Engineer: Which surface does the binder cover? The target is an S-layer homology domain-containing protein from Eubacteriales, possibly a single domain of it.

Target: MHKAYQAGIINGMGDGTFAPKQTMTREQMATMIHRAISYIEKETGVKLLTKPAVIQGYTDENQVSDWAAEGMKALVANGVINGTSDTTLAPQDPCTVEQGILLLYRLYEKI

Starting 84-residue minibinder: SKEKKKKKKELLKLAKEIRKILKELFKKGLISYDMYKSLLDAHDKNVKKVYKKIEEGKEEEVINKFLAIFKLDNYIYNILYFFA

Computed backbone of the complex, before any changes:
């Protein structure tokens, strides 16, 4: 069981107070979103990611963990997420639940 | 119009599920009230858009893409609720 799940229960019981934040990195969020997209594509037969997972021009691409590389590239190439600049991915930067949801909102707007 | 009615029912059921999980994300403190209201407003607007497309007999591919994204949103919102 994740410590983040239990930490939210301990400090979030009143929910009017600040709980210690468990955050994902940007590459962790991207990996989760990419896996979710793959699941939905399989379940529905609808293609949501139509461009190959190929990107270039990012100076920090080598900071992406091996296990996150496909997901990060797929989402960036398909415009689901953006780099933090034209040349940075910032894969190790923290990503809140709100920030992760904002990434999903871009998929929604592209229809 | 039986096909249109079926698609409308599917849309509205999914829309209800998404509204429910957005409320739960807010109640758990994972999203702010302002974010919750913004997501609800955007969601309701998009449901109306797709409902109108079904009513007008628009392309099934476009409708199915919207429905797939609604399913994706619901799935991801639930994952975030339990992960965090």
């Amino acid at each position: 069981m994740h410590k983040a799940y239990q930490a939210g229960i301990i400090n979030g019981m009143g929910d009017g107070t600040f709980a210690p934040k468990q955050t994902m990195t940007r590459e962790q969020m991207a990996t989760m979103i990419h896996r979710a997209i793959s699941y939905i594509e399989k379940e529905t037969g609808v293609k949501l990611l139509t461009k190959p997972a190929v990107i270039q021009g990012y100076t920090d691409e080598n900071q992406v963990s091996d296990w996150a590389a496909e997901g990060m590239k797929a989402l960036v190439a398909n415009g689901v997420i953006n780099g933090t600049s034209d040349t940075t991915l910032a894969p190790q930067d923290p990503c809140t639940v709100e920030q992760g949801i904002l990434l999903l909102y871009r998929l929604y707007e592209k229809i | 119009s039986k096909e249109k009615k079926k698609k409308k029912k599917e849309l509205l059921k999914l829309a209800k599920e998404i509204r429910k999980i957005l409320k739960e994300l807010f109640k758990k403190g994972l999203i702010s009230y302002d974010m919750y209201k913004s997501l609800l407003d955007a969601h309701d607007k998009n449901v109306k858009k797709v409902y109108k497309k079904i009513e007008e007999g628009k392309e099934e591919e476009v409708i199915n893409k919207f429905l797939a994204i609604f399913k994706l949103d619901n799935y991801i919102y639930n994952i975030l609720y339990f992960f965090a």

Analyst: A largely hydrophobic, helical surface, including target Met29 to Ile40 and Val97 to Tyr108. The binder covers it with its second and third helices and the loop before the second. All structures and binding effects here are computed, with no experimental measurement behind them.

Engineer: Is binding preserved, improved or reduced following p.Lys65Glu, p.Lys71Trp and p.Ala84Trp together?

Analyst: Greatly reduced, by prediction. In the binder's third helix, Lys65 rests on target Val46 and Lys71 grazes Ile40 and Thr44, while terminal Ala84 grazes Val97. The mutant has no reliable pose. Added bulk or reversed charge could be responsible, but the replacements cannot be separated.

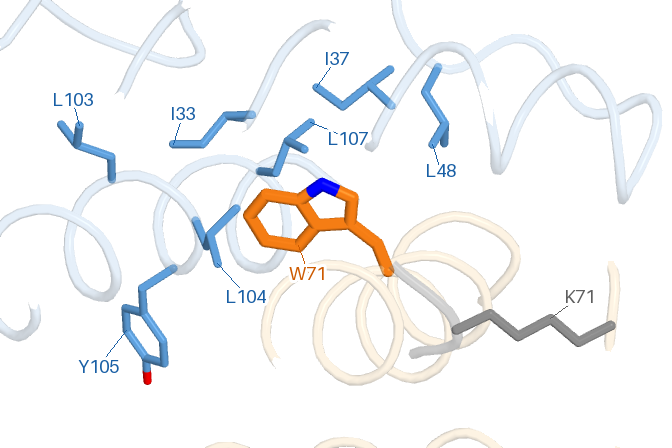
Binder p.Lys71Trp overlaid on the earlier pose near target Ile33, Ile37 and Leu104, with the old side chain gray, the new orange and target residues blue. In every panel, a dashed line is a polar contact in that particular model; only those that persist from model to model count as bonds in the text.

Engineer: Are p.Lys27Glu, p.Ile31Phe and p.Tyr75His together expected to increase affinity?

Analyst: No; a large decrease is expected. Binder position 27, in the first helix, has no steady contact either way. Loop residue 31 moves from target Glu98 to Ile101, and third-helix His75 keeps the tyrosine's partners, Ala36 and Tyr39. Binder Ile79 and Phe83 lose target Met32 and Met24, respectively. No single replacement can be blamed.

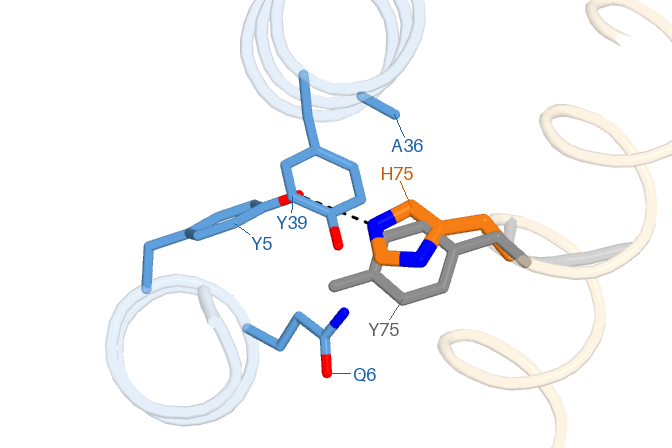
Binder p.Tyr75His near target Ala36 and Tyr39, with the old binder overlaid on the new pose.

Engineer: Is p.Asp73Met a gain or a loss for binding, in your view?

Analyst: Seemingly a large loss, as modelled. Third-helix Asp73 only brushes target Leu104 and Tyr108, and methionine brushes just Leu104. The pose shifts: binder His43 gains a hydrogen bond to target Tyr108, but binder Ser32 loses its backbone bond to Glu98. In this setting, methionine apparently unsettles the fit without finding useful packing.

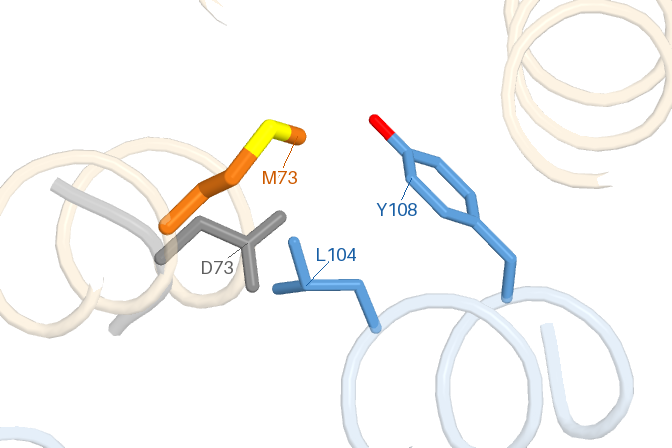
Binder p.Asp73Met beside target Leu104 and Tyr108.

Engineer: Predict the consequence of p.Ile31Tyr for target engagement.

Analyst: Probably much weaker engagement, the prediction says. Both side chains pack against target Glu98 from the binder's loop, and binder Leu80 loses target Met32. The contacts explain little, though a broad ring may fit here less well than isoleucine.

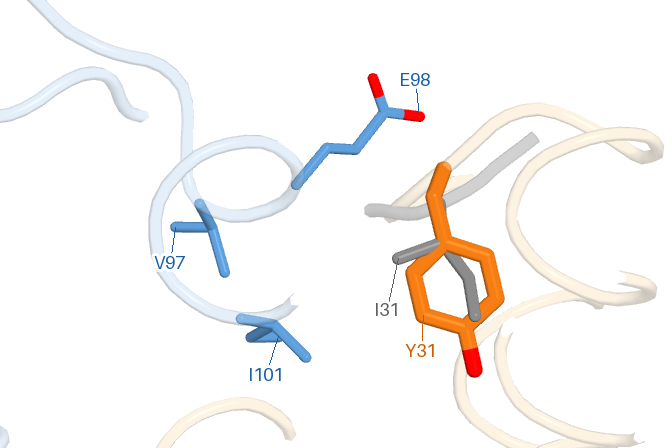
Binder p.Ile31Tyr beside target Val97, Glu98 and Ile101.

Engineer: Is the p.Phe82Asp mutant a stronger binder than the incumbent, our best design so far?

Analyst: Yes, predicted stronger, and it becomes the incumbent. Neither residue at this spot, late in the third helix, steadily touches the target. Elsewhere, binder Met35 gains target Ile101, Leu72 gains Leu104 and Asp73 gains Tyr108, which binder Asn46 stops packing against. The benefit looks indirect, perhaps from replacing an unused hydrophobic ring with a water-friendly group.

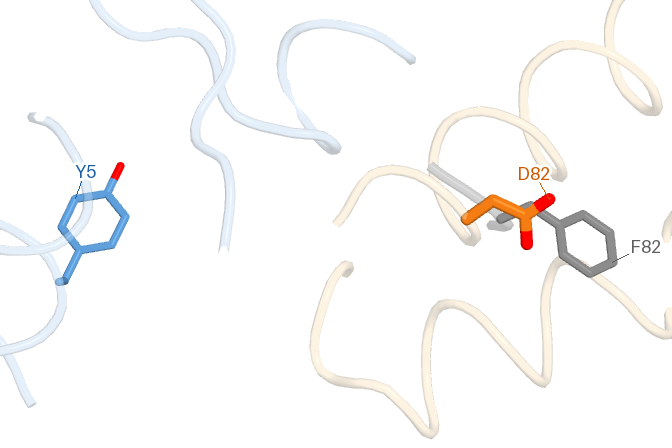
Binder p.Phe82Asp with target Tyr5.

Engineer: True or false: relative to the incumbent, p.Phe83Asp would favor binding.

Analyst: False; it is predicted to disfavor binding strongly. Unlike its neighbor, binder Phe83 has a partner, target Met24. Aspartate instead hydrogen-bonds to target His2 and contacts Ala4, the pose shifts, and binder Met35 and Tyr77 lose target Ile101. The ring may anchor this end of the helix.

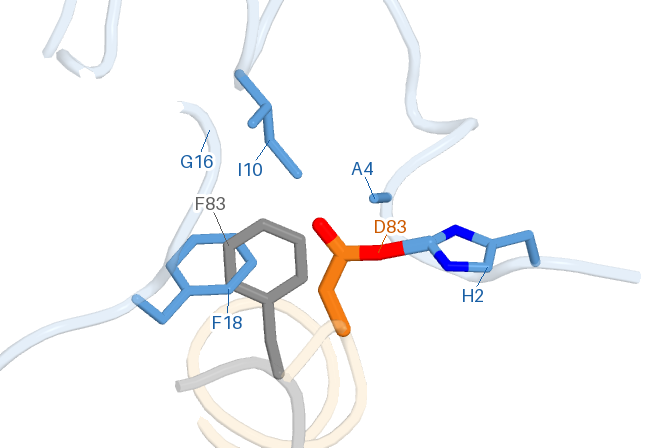
Binder p.Phe83Asp near target His2 and Ala4, with the old binder overlaid on the new pose.

Engineer: Is binding preserved, improved or reduced following p.Phe83Asn?

Analyst: Reduced, in the prediction. Asparagine gives up target Met24 and finds no steady partner, and binder Met35 again loses target Ile101, although hydrogen bonds appear elsewhere. Since a neutral polar residue also falls short, the missing hydrophobic ring probably matters beyond any effect of charge.

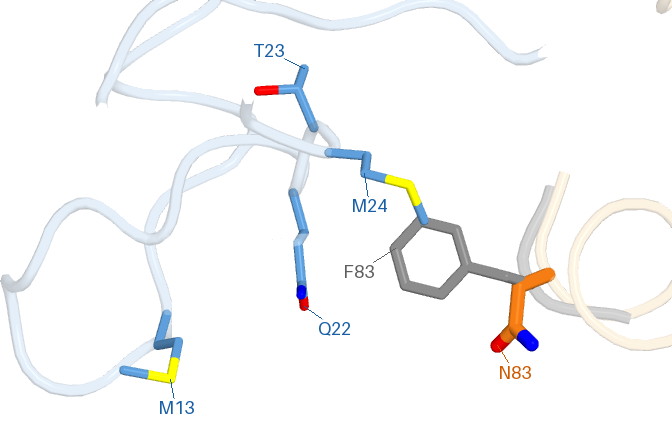
Binder p.Phe83Asn near target Gln22, Thr23 and Met24.

Engineer: Is p.Met35Pro expected to increase affinity?

Analyst: No; a large decrease is expected. Second-helix Met35 spans target Glu98, Ile101 and Leu102. Proline no longer reaches Ile101, and binder Leu30 loses target Val97. Proline is shorter and lacks a backbone amide hydrogen, so it may cost both packing and helix regularity.

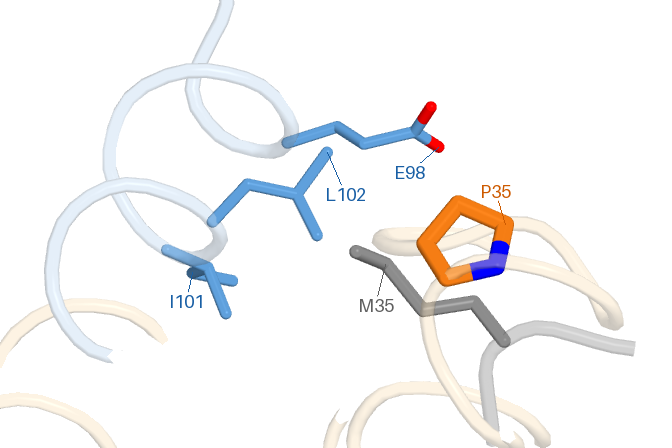
Binder p.Met35Pro beside target Glu98, Ile101 and Leu102.

Engineer: Would you call p.Ile31Val a gain or a loss?

Analyst: Seemingly a loss in predicted binding. Valine still touches target Glu98, and binder Tyr77 even gains target Leu104, so the contacts do not account for it. With both smaller valine and larger tyrosine behind, this loop position may need isoleucine's particular size and shape.

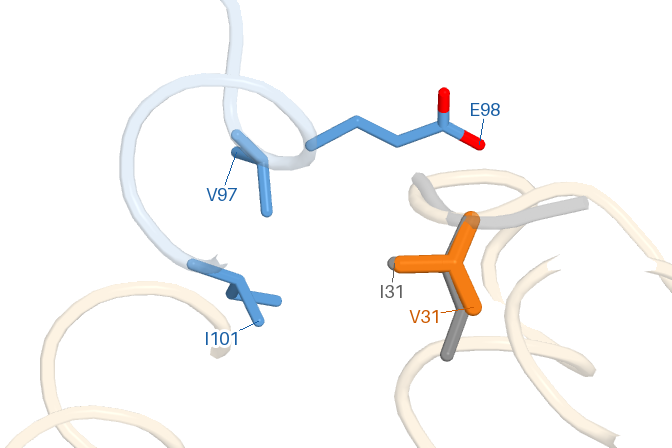
Binder p.Ile31Val beside target Val97, Glu98 and Ile101.

Engineer: Predict the consequence of p.Tyr77Val for target engagement.

Analyst: Probably much weaker engagement, as computed. Third-helix Tyr77 lies against target Ile101, whereas valine touches Leu104. Binder Met35 also loses Ile101, and Ser32 its backbone bond to target Glu98. The ring plausibly fills space that supports this whole patch, and valine is also less suited to helices.

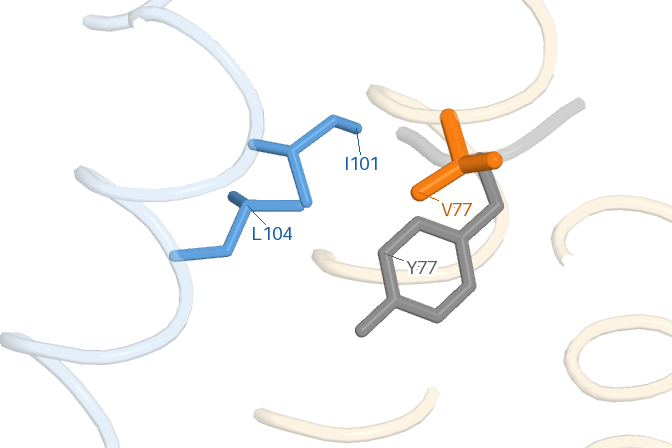
Binder p.Tyr77Val beside target Ile101 and Leu104.

Engineer: Is the p.Leu72Phe mutant a stronger binder than the incumbent?

Analyst: No, predicted far weaker. Third-helix Leu72 nestles among target Ala36, Ile37, Ile40 and Leu104. With phenylalanine, no dependable pose emerges. The pocket may be too tight for a rigid ring, however hydrophobic.

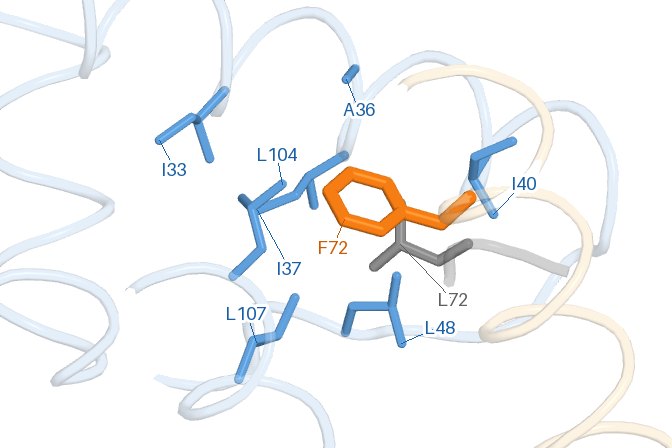
Binder p.Leu72Phe among target Ala36, Ile37, Ile40 and Leu104.

Engineer: True or false: relative to the incumbent, p.Asp73His would favor binding.

Analyst: False; it is predicted to disfavor binding. In the incumbent, binder Asp73 hydrogen-bonds to target Tyr108. Histidine bonds to the backbone of target Leu104 instead and packs against Leu104, Tyr105 and Tyr108. Meanwhile binder Leu30 loses target Val97, and Met35 loses Ile101. Local gains seem to come at the expense of the fit elsewhere.

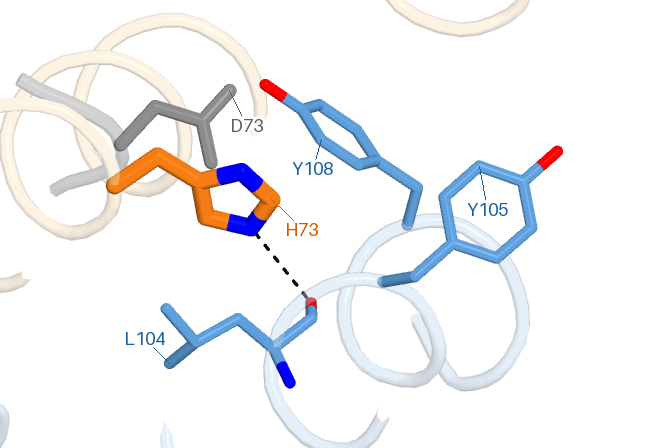
Binder p.Asp73His beside target Leu104, Tyr105 and Tyr108.

Engineer: Is binding preserved, improved or reduced following p.Tyr75Leu?

Analyst: Improved, by prediction, so it joins p.Phe82Asp in the incumbent. Binder Tyr75 rests on target Ala36 and Tyr39. Leucine keeps Ala36 and trades Tyr39 for Met1, Tyr5, Ile9 and Ile40, while binder Lys71 gains a salt bridge with target Glu43. A compact aliphatic side chain seems to settle into this hydrophobic patch better than the ring.

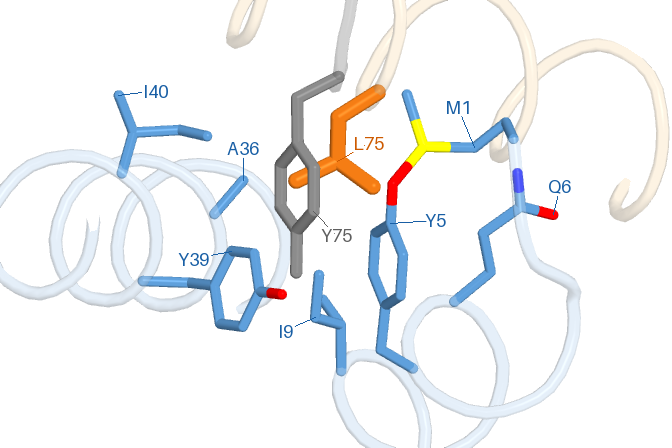
Binder p.Tyr75Leu among target Met1, Tyr5, Ile9, Ala36 and Ile40.

Engineer: Is p.Leu72Glu expected to increase affinity?

Analyst: No; a large decrease is expected, and the mutant has no trustworthy pose. Leucine's pocket of target Ala36, Ile37, Ile40 and Leu104 is nonpolar, so burying a carboxylate there would likely be costly. Together with phenylalanine, this suggests that both shape and hydrophobicity matter.

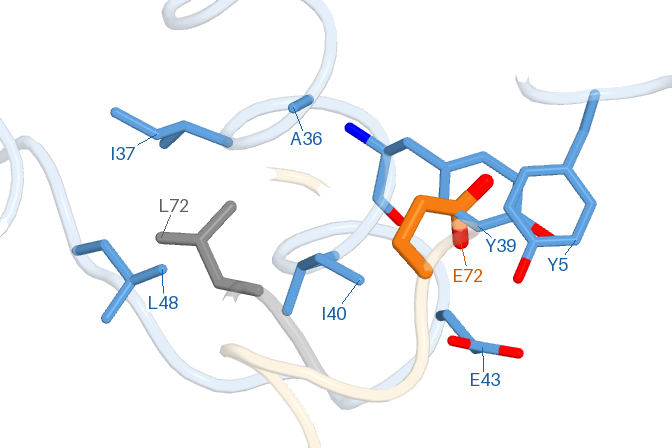
Binder p.Leu72Glu overlaid on the earlier pose near target Ala36, Ile37 and Ile40.

Engineer: In your view, is p.Ala68Val a gain or a loss?

Analyst: Seemingly neither; a predicted wash, so the incumbent stays. Third-helix Ala68 touches target Val46, and valine adds Thr44 and Leu48. However, binder Lys65 and Ile69 lose target Ile111, which may offset the extra packing.

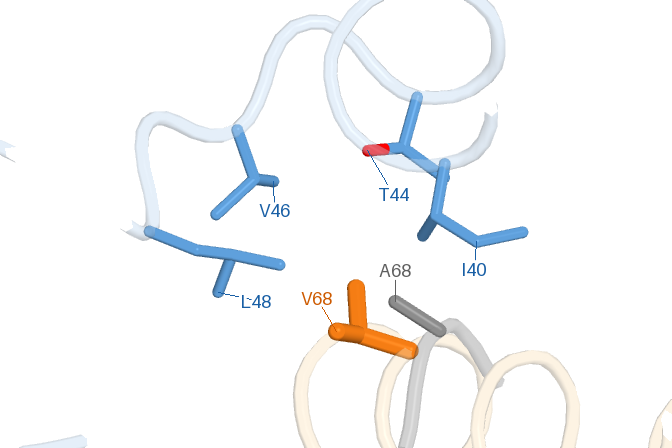
Binder p.Ala68Val near target Thr44, Val46 and Leu48.

Engineer: Predict the consequence of p.Ile69Met, p.Asp73Met and p.Ile76Val together.

Analyst: Probably stronger engagement, as modelled, and all three third-helix replacements enter the incumbent. Binder Met69 keeps isoleucine's packing on target Tyr108 and Ile111 and adds Leu48 and Leu107. Met73 lies against target Leu104, Tyr105 and Tyr108. The hydrogen bonds from both positions to Tyr108 disappear, as does the binder's Lys71 salt bridge. Val76 keeps target Met32 and Leu104 but releases Ile33 and Ala36.

Flexible methionines may suit this hydrophobic surface, but none of the three can take individual credit. Since p.Asp73Met alone is predicted to harm the starting design badly, its effect apparently depends on the surrounding sequence.

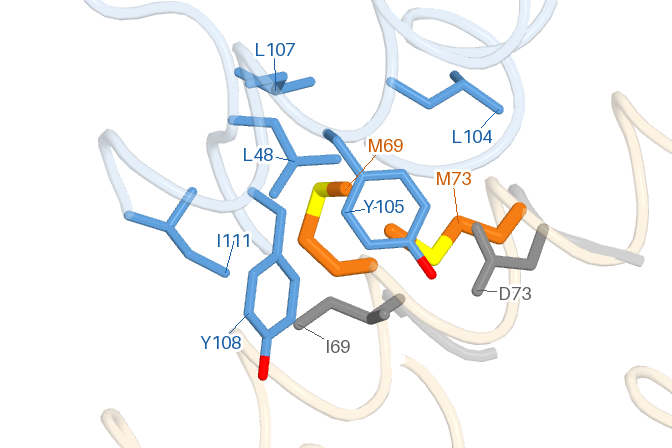
Binder p.Ile69Met and p.Asp73Met beside target Leu48, Leu104, Tyr105, Leu107, Tyr108 and Ile111.

Engineer: Is the p.Ala68Gly mutant a stronger binder than the incumbent?

Analyst: No, predicted about equivalent, and it is not carried forward. Glycine gives up target Val46 and only skims Ile40 and Leu48, while binder Met69 trades target Leu48 for Leu104. As valine also changes little, position 68 seems to contribute only modestly.

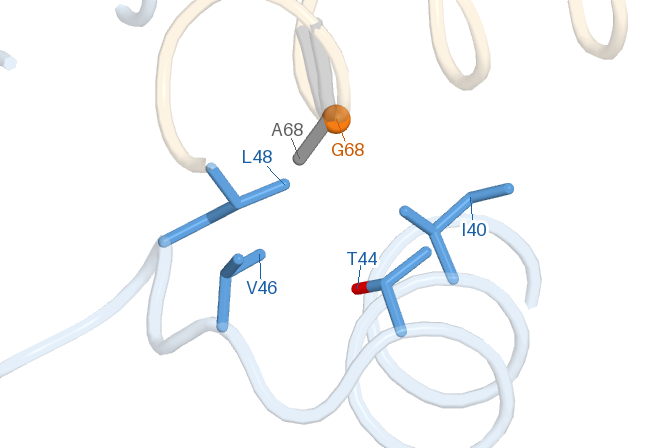
Binder p.Ala68Gly near target Ile40, Val46 and Leu48.

Engineer: True or false: relative to the incumbent, p.Ile31Lys, p.Asn46Val and p.Met69Tyr together would favor binding.

Analyst: False; they are predicted to disfavor it strongly. Binder Lys31 swaps packing on target Glu98 for a backbone hydrogen bond, while binder Ser32 loses its bonds to Glu98. In the binder's second helix, Val46 touches target Tyr108 as asparagine does. Binder Tyr69 loses target Leu48 but bonds to the Leu104 backbone. Disruption of the loop would fit the other results at position 31, but this mutant cannot isolate it.

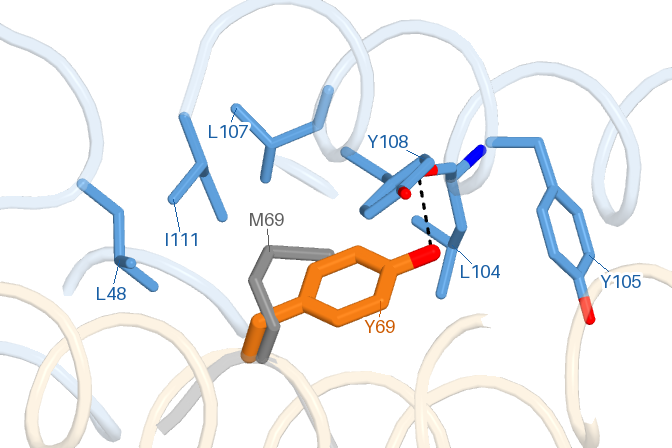
Binder p.Met69Tyr near target Leu48, Leu104, Leu107, Tyr108 and Ile111.

Engineer: Which design comes out best overall?

Analyst: The one carrying p.Ile69Met, p.Asp73Met, p.Tyr75Leu, p.Ile76Val and p.Phe82Asp. It is predicted to bind far better than the start, with a confidently modelled interface.

Final design: SKEKKKKKKELLKLAKEIRKILKELFKKGLISYDMYKSLLDAHDKNVKKVYKKIEEGKEEEVINKFLAMFKLMNLVYNILYDFA

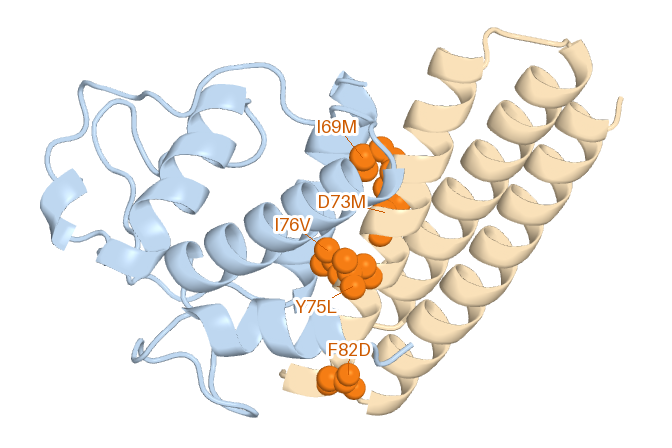
The final complex, with the target pale blue, the binder pale orange and side chains that differ from the start as orange spheres.

Engineer: So what does this target want from a binder?

Analyst: The predictions favor well-fitted hydrophobic side chains along the binder's third helix. Leu72 fills the pocket at target Ala36, Ile37, Ile40 and Leu104, and Leu75 reaches Tyr5 and Ile9. Binder Tyr77 covers target Ile101 and Leu104, and Phe83 finally rests on Ile10 and Phe18. Binder Met69 and Met73, around target Tyr108, are supported only as a set with Val76.

Around target Glu98, the predictions favor binder Ile31, the hydrogen bonds of Ser32 and the long side chain of Met35. Aspartate suits binder position 82, which has no steady contact, and position 68 tolerates glycine, alanine or valine.

They disfavor phenylalanine or glutamate at binder position 72, small polar residues at 83, valine at 77, proline at 35 and resizing Ile31. New contacts alone are a poor guide, since several mutants gain them while losing their hold around target Glu98 and Ile101.